The starting design was an 85-residue minibinder modelled against a bacterial L,D-transpeptidase from Pseudomonadota, with one of its strands paired along a strand of the target.

Target sequence: MPGDLHVVPDDFFLYFMLKKGMAIRYGVGVGRKDLYESGVFTVARKAKWPWWRPTNAMIQREPNKYARFRNGLKGGPNNPLGARALYLYDDDGRDTYLRIHGTNAPETIGSAVSNGCARLTNKHVKDLYDRVAIGARVYLYPKLKGP

Starting binder sequence: MKITPLPPNPFRRVRVGGKVIIVPRRNYQYDNGELVVLVFIWERELDDTKDYDPNIGEVRVVPFKSVEEAEEYVKKVIEELKKQQ

Predicted starting complex, target first:
């Protein structure tokens, strides 16, 4: 459907659907299995230069790395979400904590390492952000490769 | 809605008539029985040293409800591109 997003983690691509069977393809990095969840979601919120806060699970697993950010990190060049974020909600209207976002580590694009559900370069996520409407459907496909 | 991965496709790139046809690593099926099979047609050189292409660009994406229909479509596209050479 035009306006929908499809994230194919095993291929490291995100597709933004256009009319007439066309799409714009973006290279992505994908998150670890505890930060990535397959299913169909909705973009309920968008933010430029978003605040970032690690999940409680991230802090519990790696407190030496994440506990200092419990109160959040302001948007900026050192923020893991980079320049833009798209926030994914489930059918009950609940925040899933899944994000499609930019990055402060562009070298991780095309790999299955680090945090975040789907990461794009800041250049690419700015382009995607301007195309995506609130209410857009997001298909997150199953991730079969390791964590 | 759940999305179930299907077995991997055996090939990922076919070069014909100055274009590249990319078949996804695998196909997927929704729990309502619908099958999502994607074929990408790209008109420019891709980096053959990577399993992915980091570039942004437009591609043709054609969904199908069966693997057989998708395979027939890929064969037809290859034949059409060979005629244009």
């Amino acid at each position: 459907m035009p306006g929908d997003l499809h994230v194919v983690p095993d291929d490291f691509f995100l597709y933004f659907m256009l009319k007439k069977g066309m799409a714009i393809r973006y290279g992505v990095g994908v998150g670890r299995k505890d930060l990535y969840e397959s299913g169909v979601f909705t973009v309920a919120r968008k933010a430029k230069w978003p605040w970032w806060r690690p999940t409680n699970a991230m802090i519990q697993r790696e407190p030496n790395k994440y506990a200092r950010f419990r109160n959040g990190l302001k948007g900026g060049p050192n923020n893991p979400l980079g320049a833009r974020a798209l926030y994914l909600y489930d059918d009950d209207g609940r925040d899933t904590y899944l994000r499609i976002h930019g990055t402060n580590a562009p070298e991780t694009i095309g790999s299955a390492v680090s945090n975040g559900c789907a990461r794009l370069t800041n250049k690419h996520v700015k382009d995607l952000y301007d195309r995506v409407a609130i209410g857009a459907r997001v298909y997150l496909y199953p991730k079969l490769k390791g964590p | 809605m759940k999305i179930t991965p299907l077995p991997p496709n055996p090939f990922r790139r076919v070069r014909v008539g100055g274009k590249v046809i990319i078949v996804p690593r695998r196909n997927y099926q929704y729990d309502n029985g619908e099958l999502v099979v994607l074929v990408f047609i790209w008109e420019r050189e891709l980096d053959d040293t990577k399993d992915y292409d980091p570039n942004i660009g437009e591609v043709r994406v054609v969904p199908f409800k069966s693997v057989e229909e998708a395979e027939e479509y890929v064969k037809k596209v290859i034949e059409e591109l060979k005629k244009q050479q």

In the binder's fifth strand, Gly57, Val59 and Val61 formed backbone hydrogen bonds with target Arg25, Ala23 and Gly21. The preceding loop set Tyr52 against target Phe13, Ile109 and Gly110, while binder Phe40 and Trp42 covered target Tyr15 and Arg25. Binder Ile3, Pro5 and Tyr28 gathered around target Pro142. All structures and binding changes described here were computational predictions, not experimental observations.

Each mutant was built on, and compared with, the best design so far, called the baseline. Substitutions always refer to the binder.

## Mutant 1: Pro5Ala, Ile56Pro, Glu58Ile

Together, Pro5Ala, Ile56Pro and Glu58Ile were predicted to boost binding. Ala5 kept the first strand against target Pro142 and Leu144. In the loop, Pro56 retained target Tyr26 and His124 but gave up Ile24 and Asp127. Ile58 only grazed the nonpolar patch around target Leu18, where glutamate had rested. A stiffer loop or the removal of that charge may have helped, though neither was tested alone. All three entered the baseline.

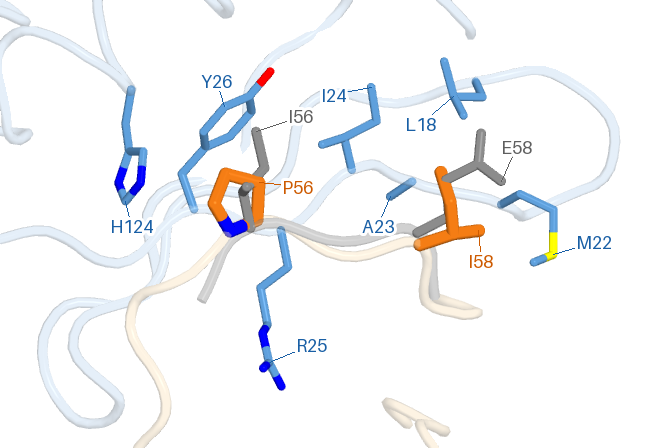
Ile56Pro and Glu58Ile near target Leu18, Tyr26 and His124, with old side chains gray, new ones orange and target residues blue. Here and below, any dashes link polar atoms that lie close in one sampled model; the discussion ignores those that don't recur across predictions.

## Mutant 2: Val61Leu

The modelled interface improved with Val61Leu. Like valine, leucine touched target Tyr15 and Met17 and kept the fifth strand's backbone bond to target Gly21, but it also reached target His6. Its extra carbon probably filled this site more completely, and it was carried forward.

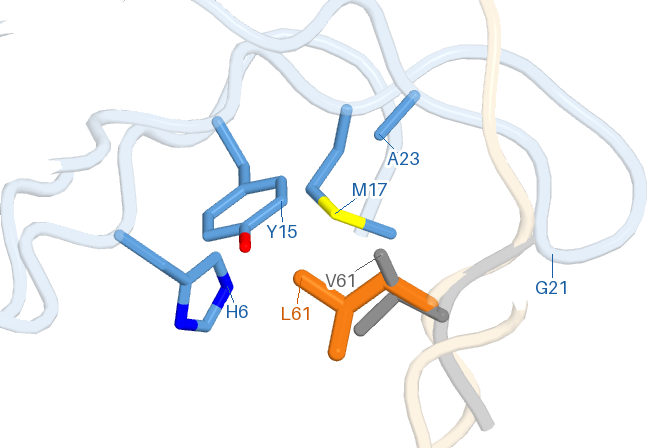
Val61Leu beside target His6, Tyr15, Met17 and Gly21.

## Mutant 3: Leu6Phe, Pro8Tyr, Pro56Gly

The loop substitutions Leu6Phe, Pro8Tyr and Pro56Gly gave a much poorer predicted binder. Position 6 still brushed target Leu144, position 8 lost its faint contact there, and Gly56 let go of target Tyr26 and His124. Binder Tyr52 also lost hydrogen bonds to the target backbone. Proline restricts a backbone whereas glycine frees it, so the loop may have loosened.

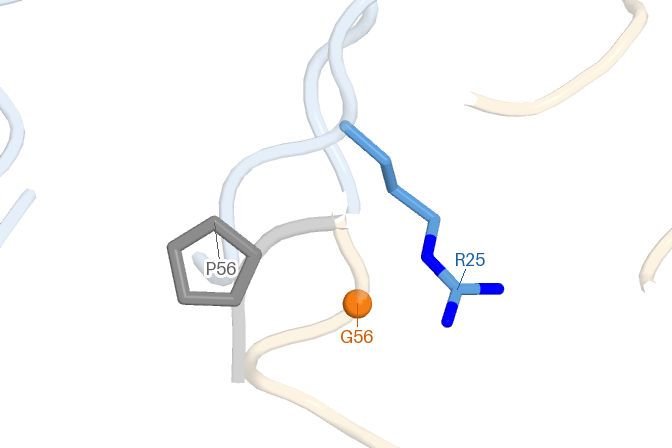
Pro56Gly near target Arg25, with the old binder superimposed on the new pose.

## Mutant 4: Arg26Leu

Arg26Leu alone was predicted to diminish binding sharply. Leucine preserved this third-strand position's contact with target Val8 but could not replace the salt bridge to target Asp11. New contacts at the binder's amino terminus did not compensate, which suggested that the charge pair mattered.

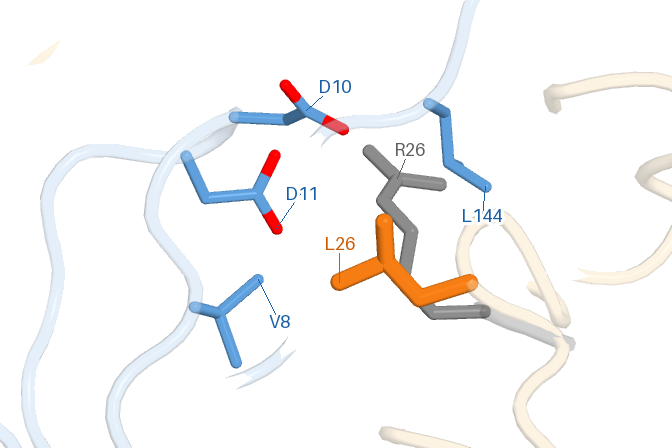
Arg26Leu with target Val8, Asp10, Asp11 and Leu144.

## Mutant 5: Pro54Ser, Pro56Met

With Pro54Ser and Pro56Met, the design came out behind in the prediction. Ser54 lacked proline's backbone bond to target Gly27. Met56 added target Ile24 and Asp127 to its neighbours, yet binder Tyr52 again lost its hydrogen bonds. The loop's shape was perhaps worth more than a longer side chain's reach.

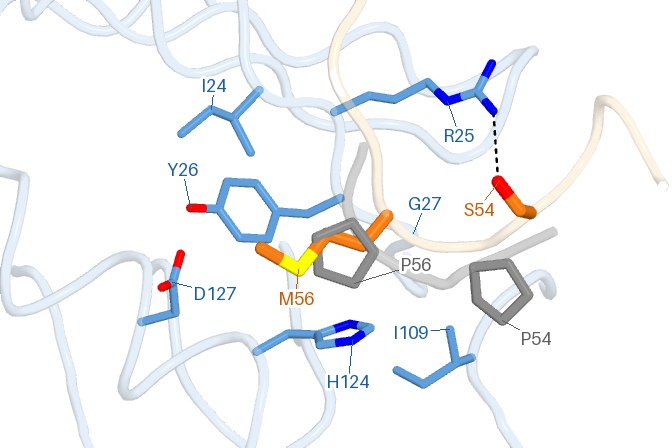
Pro54Ser and Pro56Met near target Ile24, Tyr26, Gly27, His124 and Asp127.

## Mutant 6: Ile3Arg, Ala5Thr

The mutant carrying Ile3Arg and Ala5Thr was predicted to bind worse. Both original residues had rested on target Pro142, and Ala5 on target Leu144 as well, but neither replacement held a lasting contact. These more polar side chains probably suited the nonpolar patch poorly.

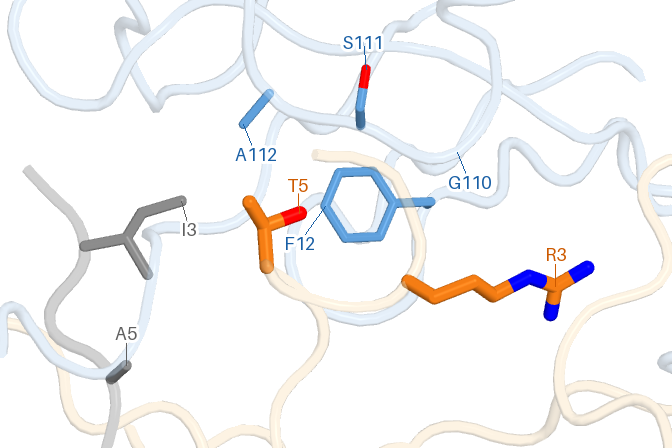
Ile3Arg and Ala5Thr, with the old binder superimposed on the new pose and target Phe12, Gly110, Ser111 and Ala112 drawn.

## Mutant 7: Leu38Ile, Phe40Gln, Val67Ile

After Leu38Ile, Phe40Gln and Val67Ile, the modelled interface deteriorated markedly. In the fourth strand, Ile38 lost target Tyr141, while Gln40 hydrogen-bonded to target Tyr15 but lost Val8. Helical position 67 had no stable target contact before or after. The new hydrogen bond apparently failed to offset the lost nonpolar contacts.

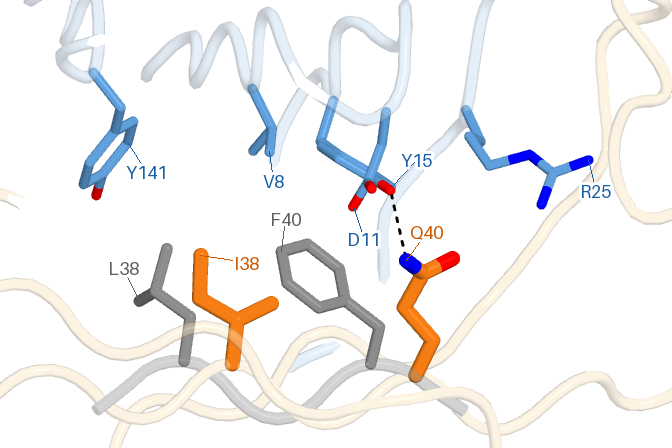
Leu38Ile and Phe40Gln near target Val8, Tyr15 and Tyr141.

## Mutant 8: Ile58Trp, Val59Asn

Ile58Trp with Val59Asn made a poorer predicted binder. Trp58 lay against target Leu18 and Ile24. Asn59 preserved the strand pairing and hydrogen-bonded to target Arg25, but lacked valine's close fit against target Ala23 and Arg25. Asparagine favors strands less than valine does, a possible cost that could not be separated from tryptophan's bulk.

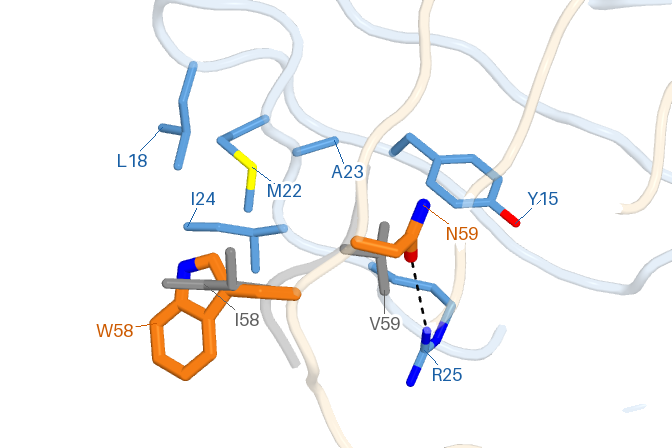
Ile58Trp and Val59Asn beside target Tyr15, Leu18, Ala23, Ile24 and Arg25.

## Mutant 9: Pro56Gln, Ile58Trp

Pairing Pro56Gln with Ile58Trp left the design far behind in the prediction. Gln56 kept proline's partners and added a hydrogen bond to target Asp127, while Trp58 leaned on target Ile24. However, binder Tyr52 lost its hold on target Phe12 and Phe13, so local gains may have come at the expense of the wider loop.

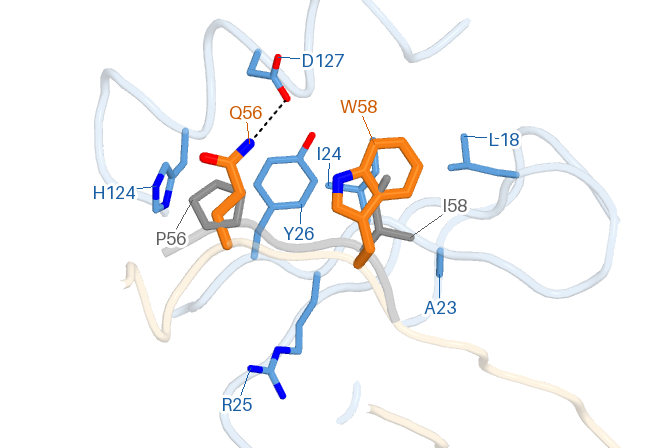
Pro56Gln and Ile58Trp with target Ile24, Tyr26, His124 and Asp127.

## Mutant 10: Arg26Tyr, Tyr28Phe, Leu61Phe

Arg26Tyr, Tyr28Phe and Leu61Phe were together predicted to diminish binding greatly. Tyr26 touched more of the target but forfeited the salt bridge to its Asp11. Phe28 exchanged target Pro142 for His6 and Tyr139, and Phe61 left target His6 and Tyr15 for Gly21 and Met22. The missing charge was a plausible contributor, given Arg26Leu.

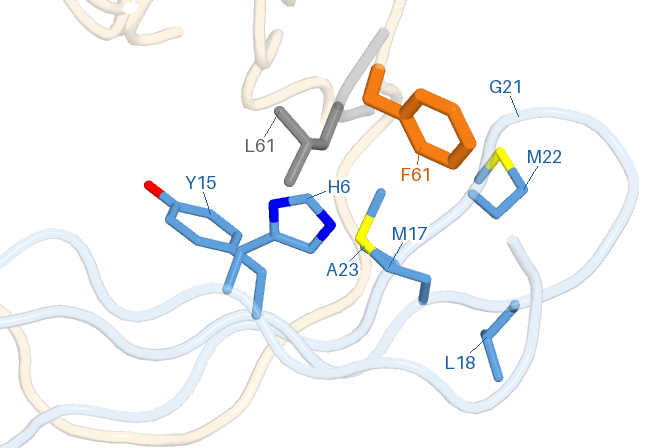
Leu61Phe among target His6, Tyr15, Met17, Gly21 and Met22.

## Mutant 11: Phe40Asp, Asp53Gln

Phe40Asp and Asp53Gln caused the modelled interface to deteriorate. Asp40 lost target Val8 but gained a hydrogen bond to target Tyr15 and a salt bridge to target Arg25. Gln53 lost aspartate's light contacts, binder Trp42 came off target Arg25, and binder Tyr52 lost its hydrogen bonds. The new polar interactions may have disturbed their neighbours.

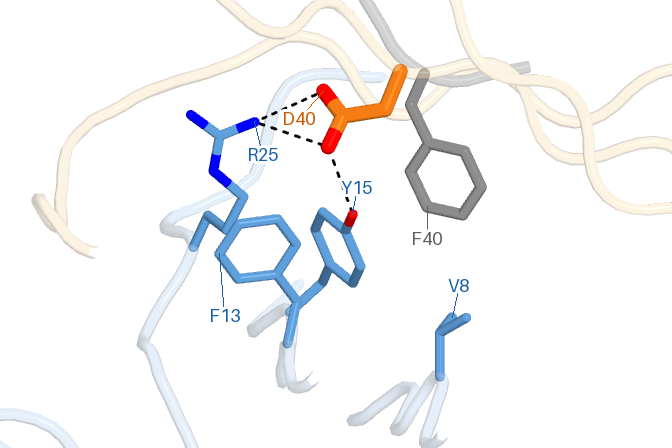
Phe40Asp near target Val8, Phe13, Tyr15 and Arg25.

## Mutant 12: Phe40Ala, Tyr52Phe

Phe40Ala plus Tyr52Phe came out ahead in the prediction. Ala40 still touched target Tyr15, though no longer Val8. Lacking the hydroxyl, Phe52 gave up hydrogen bonds to the backbone of target Phe12 and Val28, but kept its other contacts and added target Gly27 and Ile109. A fully nonpolar ring may have settled better there, although either substitution could have supplied the gain. Both joined the baseline.

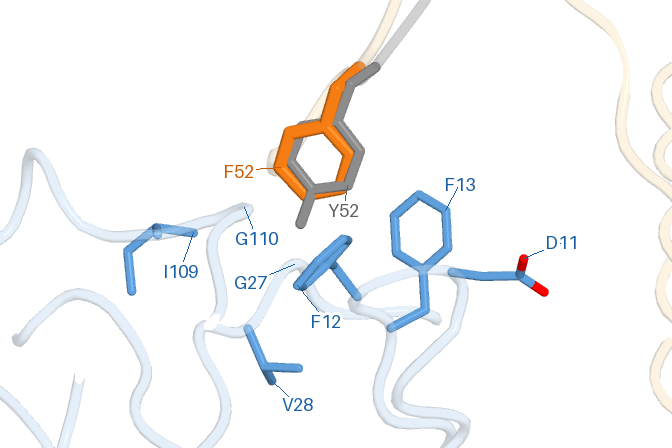
Tyr52Phe among target Phe12, Phe13, Gly27, Val28, Ile109 and Gly110.

## Mutant 13: Phe11Thr

Phe11Thr left predicted binding essentially unchanged. This second-strand position lost its contact with target Asp11, while binder Arg26 gained a salt bridge to target Asp10. Either the ring contributed little or the gains and losses cancelled. The baseline kept Phe11.

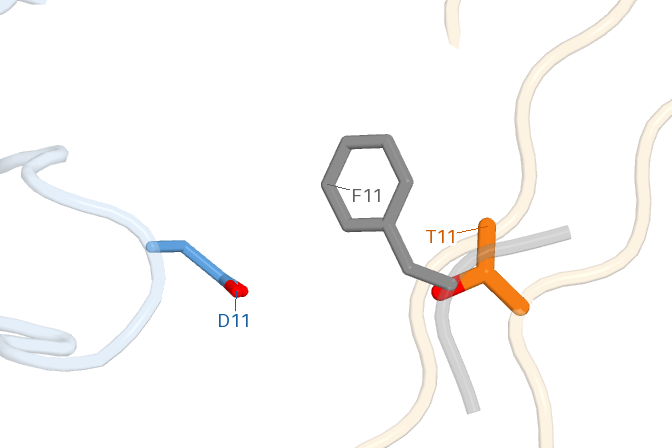
Phe11Thr beside target Asp11.

## Mutant 14: Tyr28Ile, Phe52Tyr

Combining Tyr28Ile with the reversion Phe52Tyr produced a far poorer predicted binder. Ile28 held target Tyr141 but lost Pro142. Tyr52 recovered its hydrogen bonds while giving up target Gly27 and Ile109. This fitted a preference for phenylalanine at 52, but losing the ring at 28 could equally have been responsible.

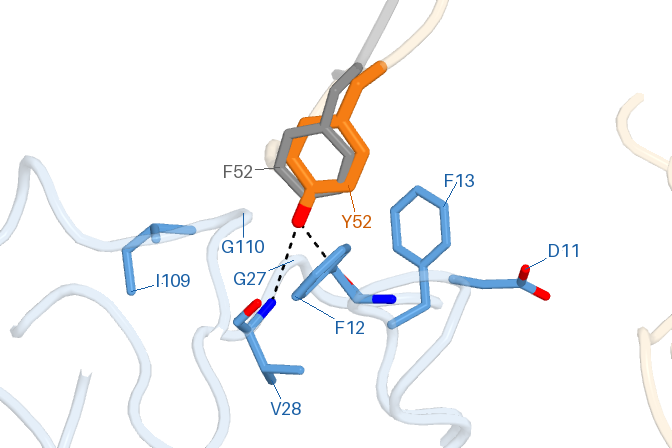
Phe52Tyr with target Phe12, Phe13, Gly27, Val28 and Ile109.

## Mutant 15: Leu6Arg, Leu61Asp

With Leu6Arg and Leu61Asp, the design was predicted to bind much worse. Arg6 lost a marginal contact with target Leu144. Asp61 kept the backbone bond to target Gly21 but no longer reached His6. It also placed a charge against target Tyr15 and Met17, where shedding water was probably costly.

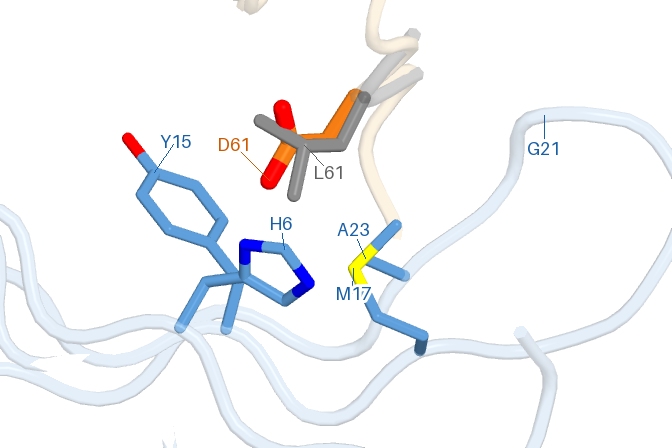
Leu61Asp beside target His6, Tyr15, Met17 and Gly21.

## Mutant 16: Tyr28His, Leu61Pro

Tyr28His and Leu61Pro put the design far behind in the prediction. Tyr28 had rested on target Tyr141 and Pro142, and Leu61 on target His6, Tyr15 and Met17. The mutant could not be placed reliably, so no new contacts could explain the result. Proline lacks a backbone amide hydrogen and may have disrupted pairing with target Gly21.

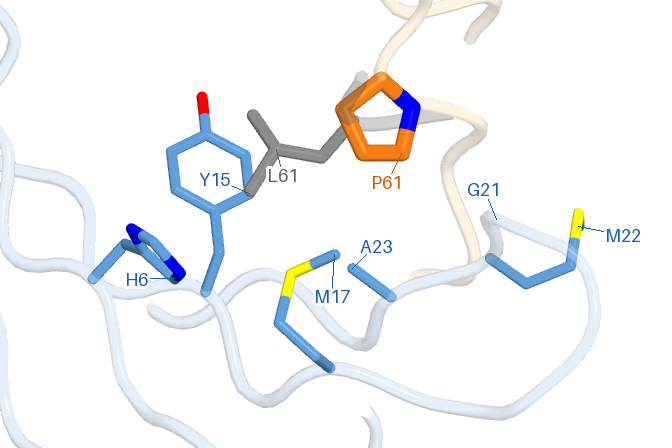
Leu61Pro with target His6, Tyr15, Met17 and Gly21.

## The final design and the target's preferences

Mutant 12 was the best design overall and a far better predicted binder than the start, with a confidently modelled interface. It carried Pro5Ala, Phe40Ala, Tyr52Phe, Ile56Pro, Glu58Ile and Val61Leu.

Final binder sequence: MKITALPPNPFRRVRVGGKVIIVPRRNYQYDNGELVVLVAIWERELDDTKDFDPNPGIVRLVPFKSVEEAEEYVKKVIEELKKQQ

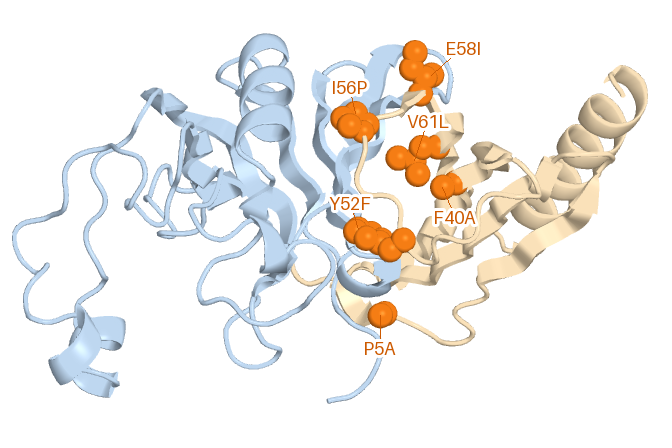
The final complex, with the target pale blue, the binder pale orange and side chains that differ from the start as orange spheres.

The predictions favored a binder strand paired with the target backbone through positions 57, 59 and 61, with nonpolar side chains at 59 and 61. Single substitutions gave the clearest lessons: leucine over valine at 61, against target His6, Tyr15 and Met17, and arginine over leucine at 26, opposite target Asp11.

Less certainly, combined substitutions favored binder prolines at 54 and 56, Phe52 against target Phe12 and Phe13, and a nonpolar residue at 40, where alanine sufficed. Around target Tyr141 and Pro142, they favored keeping binder Ile3, Ala5, Tyr28 and Leu38.

The predictions argued against removing the charge at 26, replacing those loop prolines, or putting polar side chains at binder positions 3, 40, 59 and 61. Mutants that gained hydrogen bonds while losing nonpolar contacts repeatedly fell behind, suggesting that this target preferred a snug nonpolar fit around the paired strand.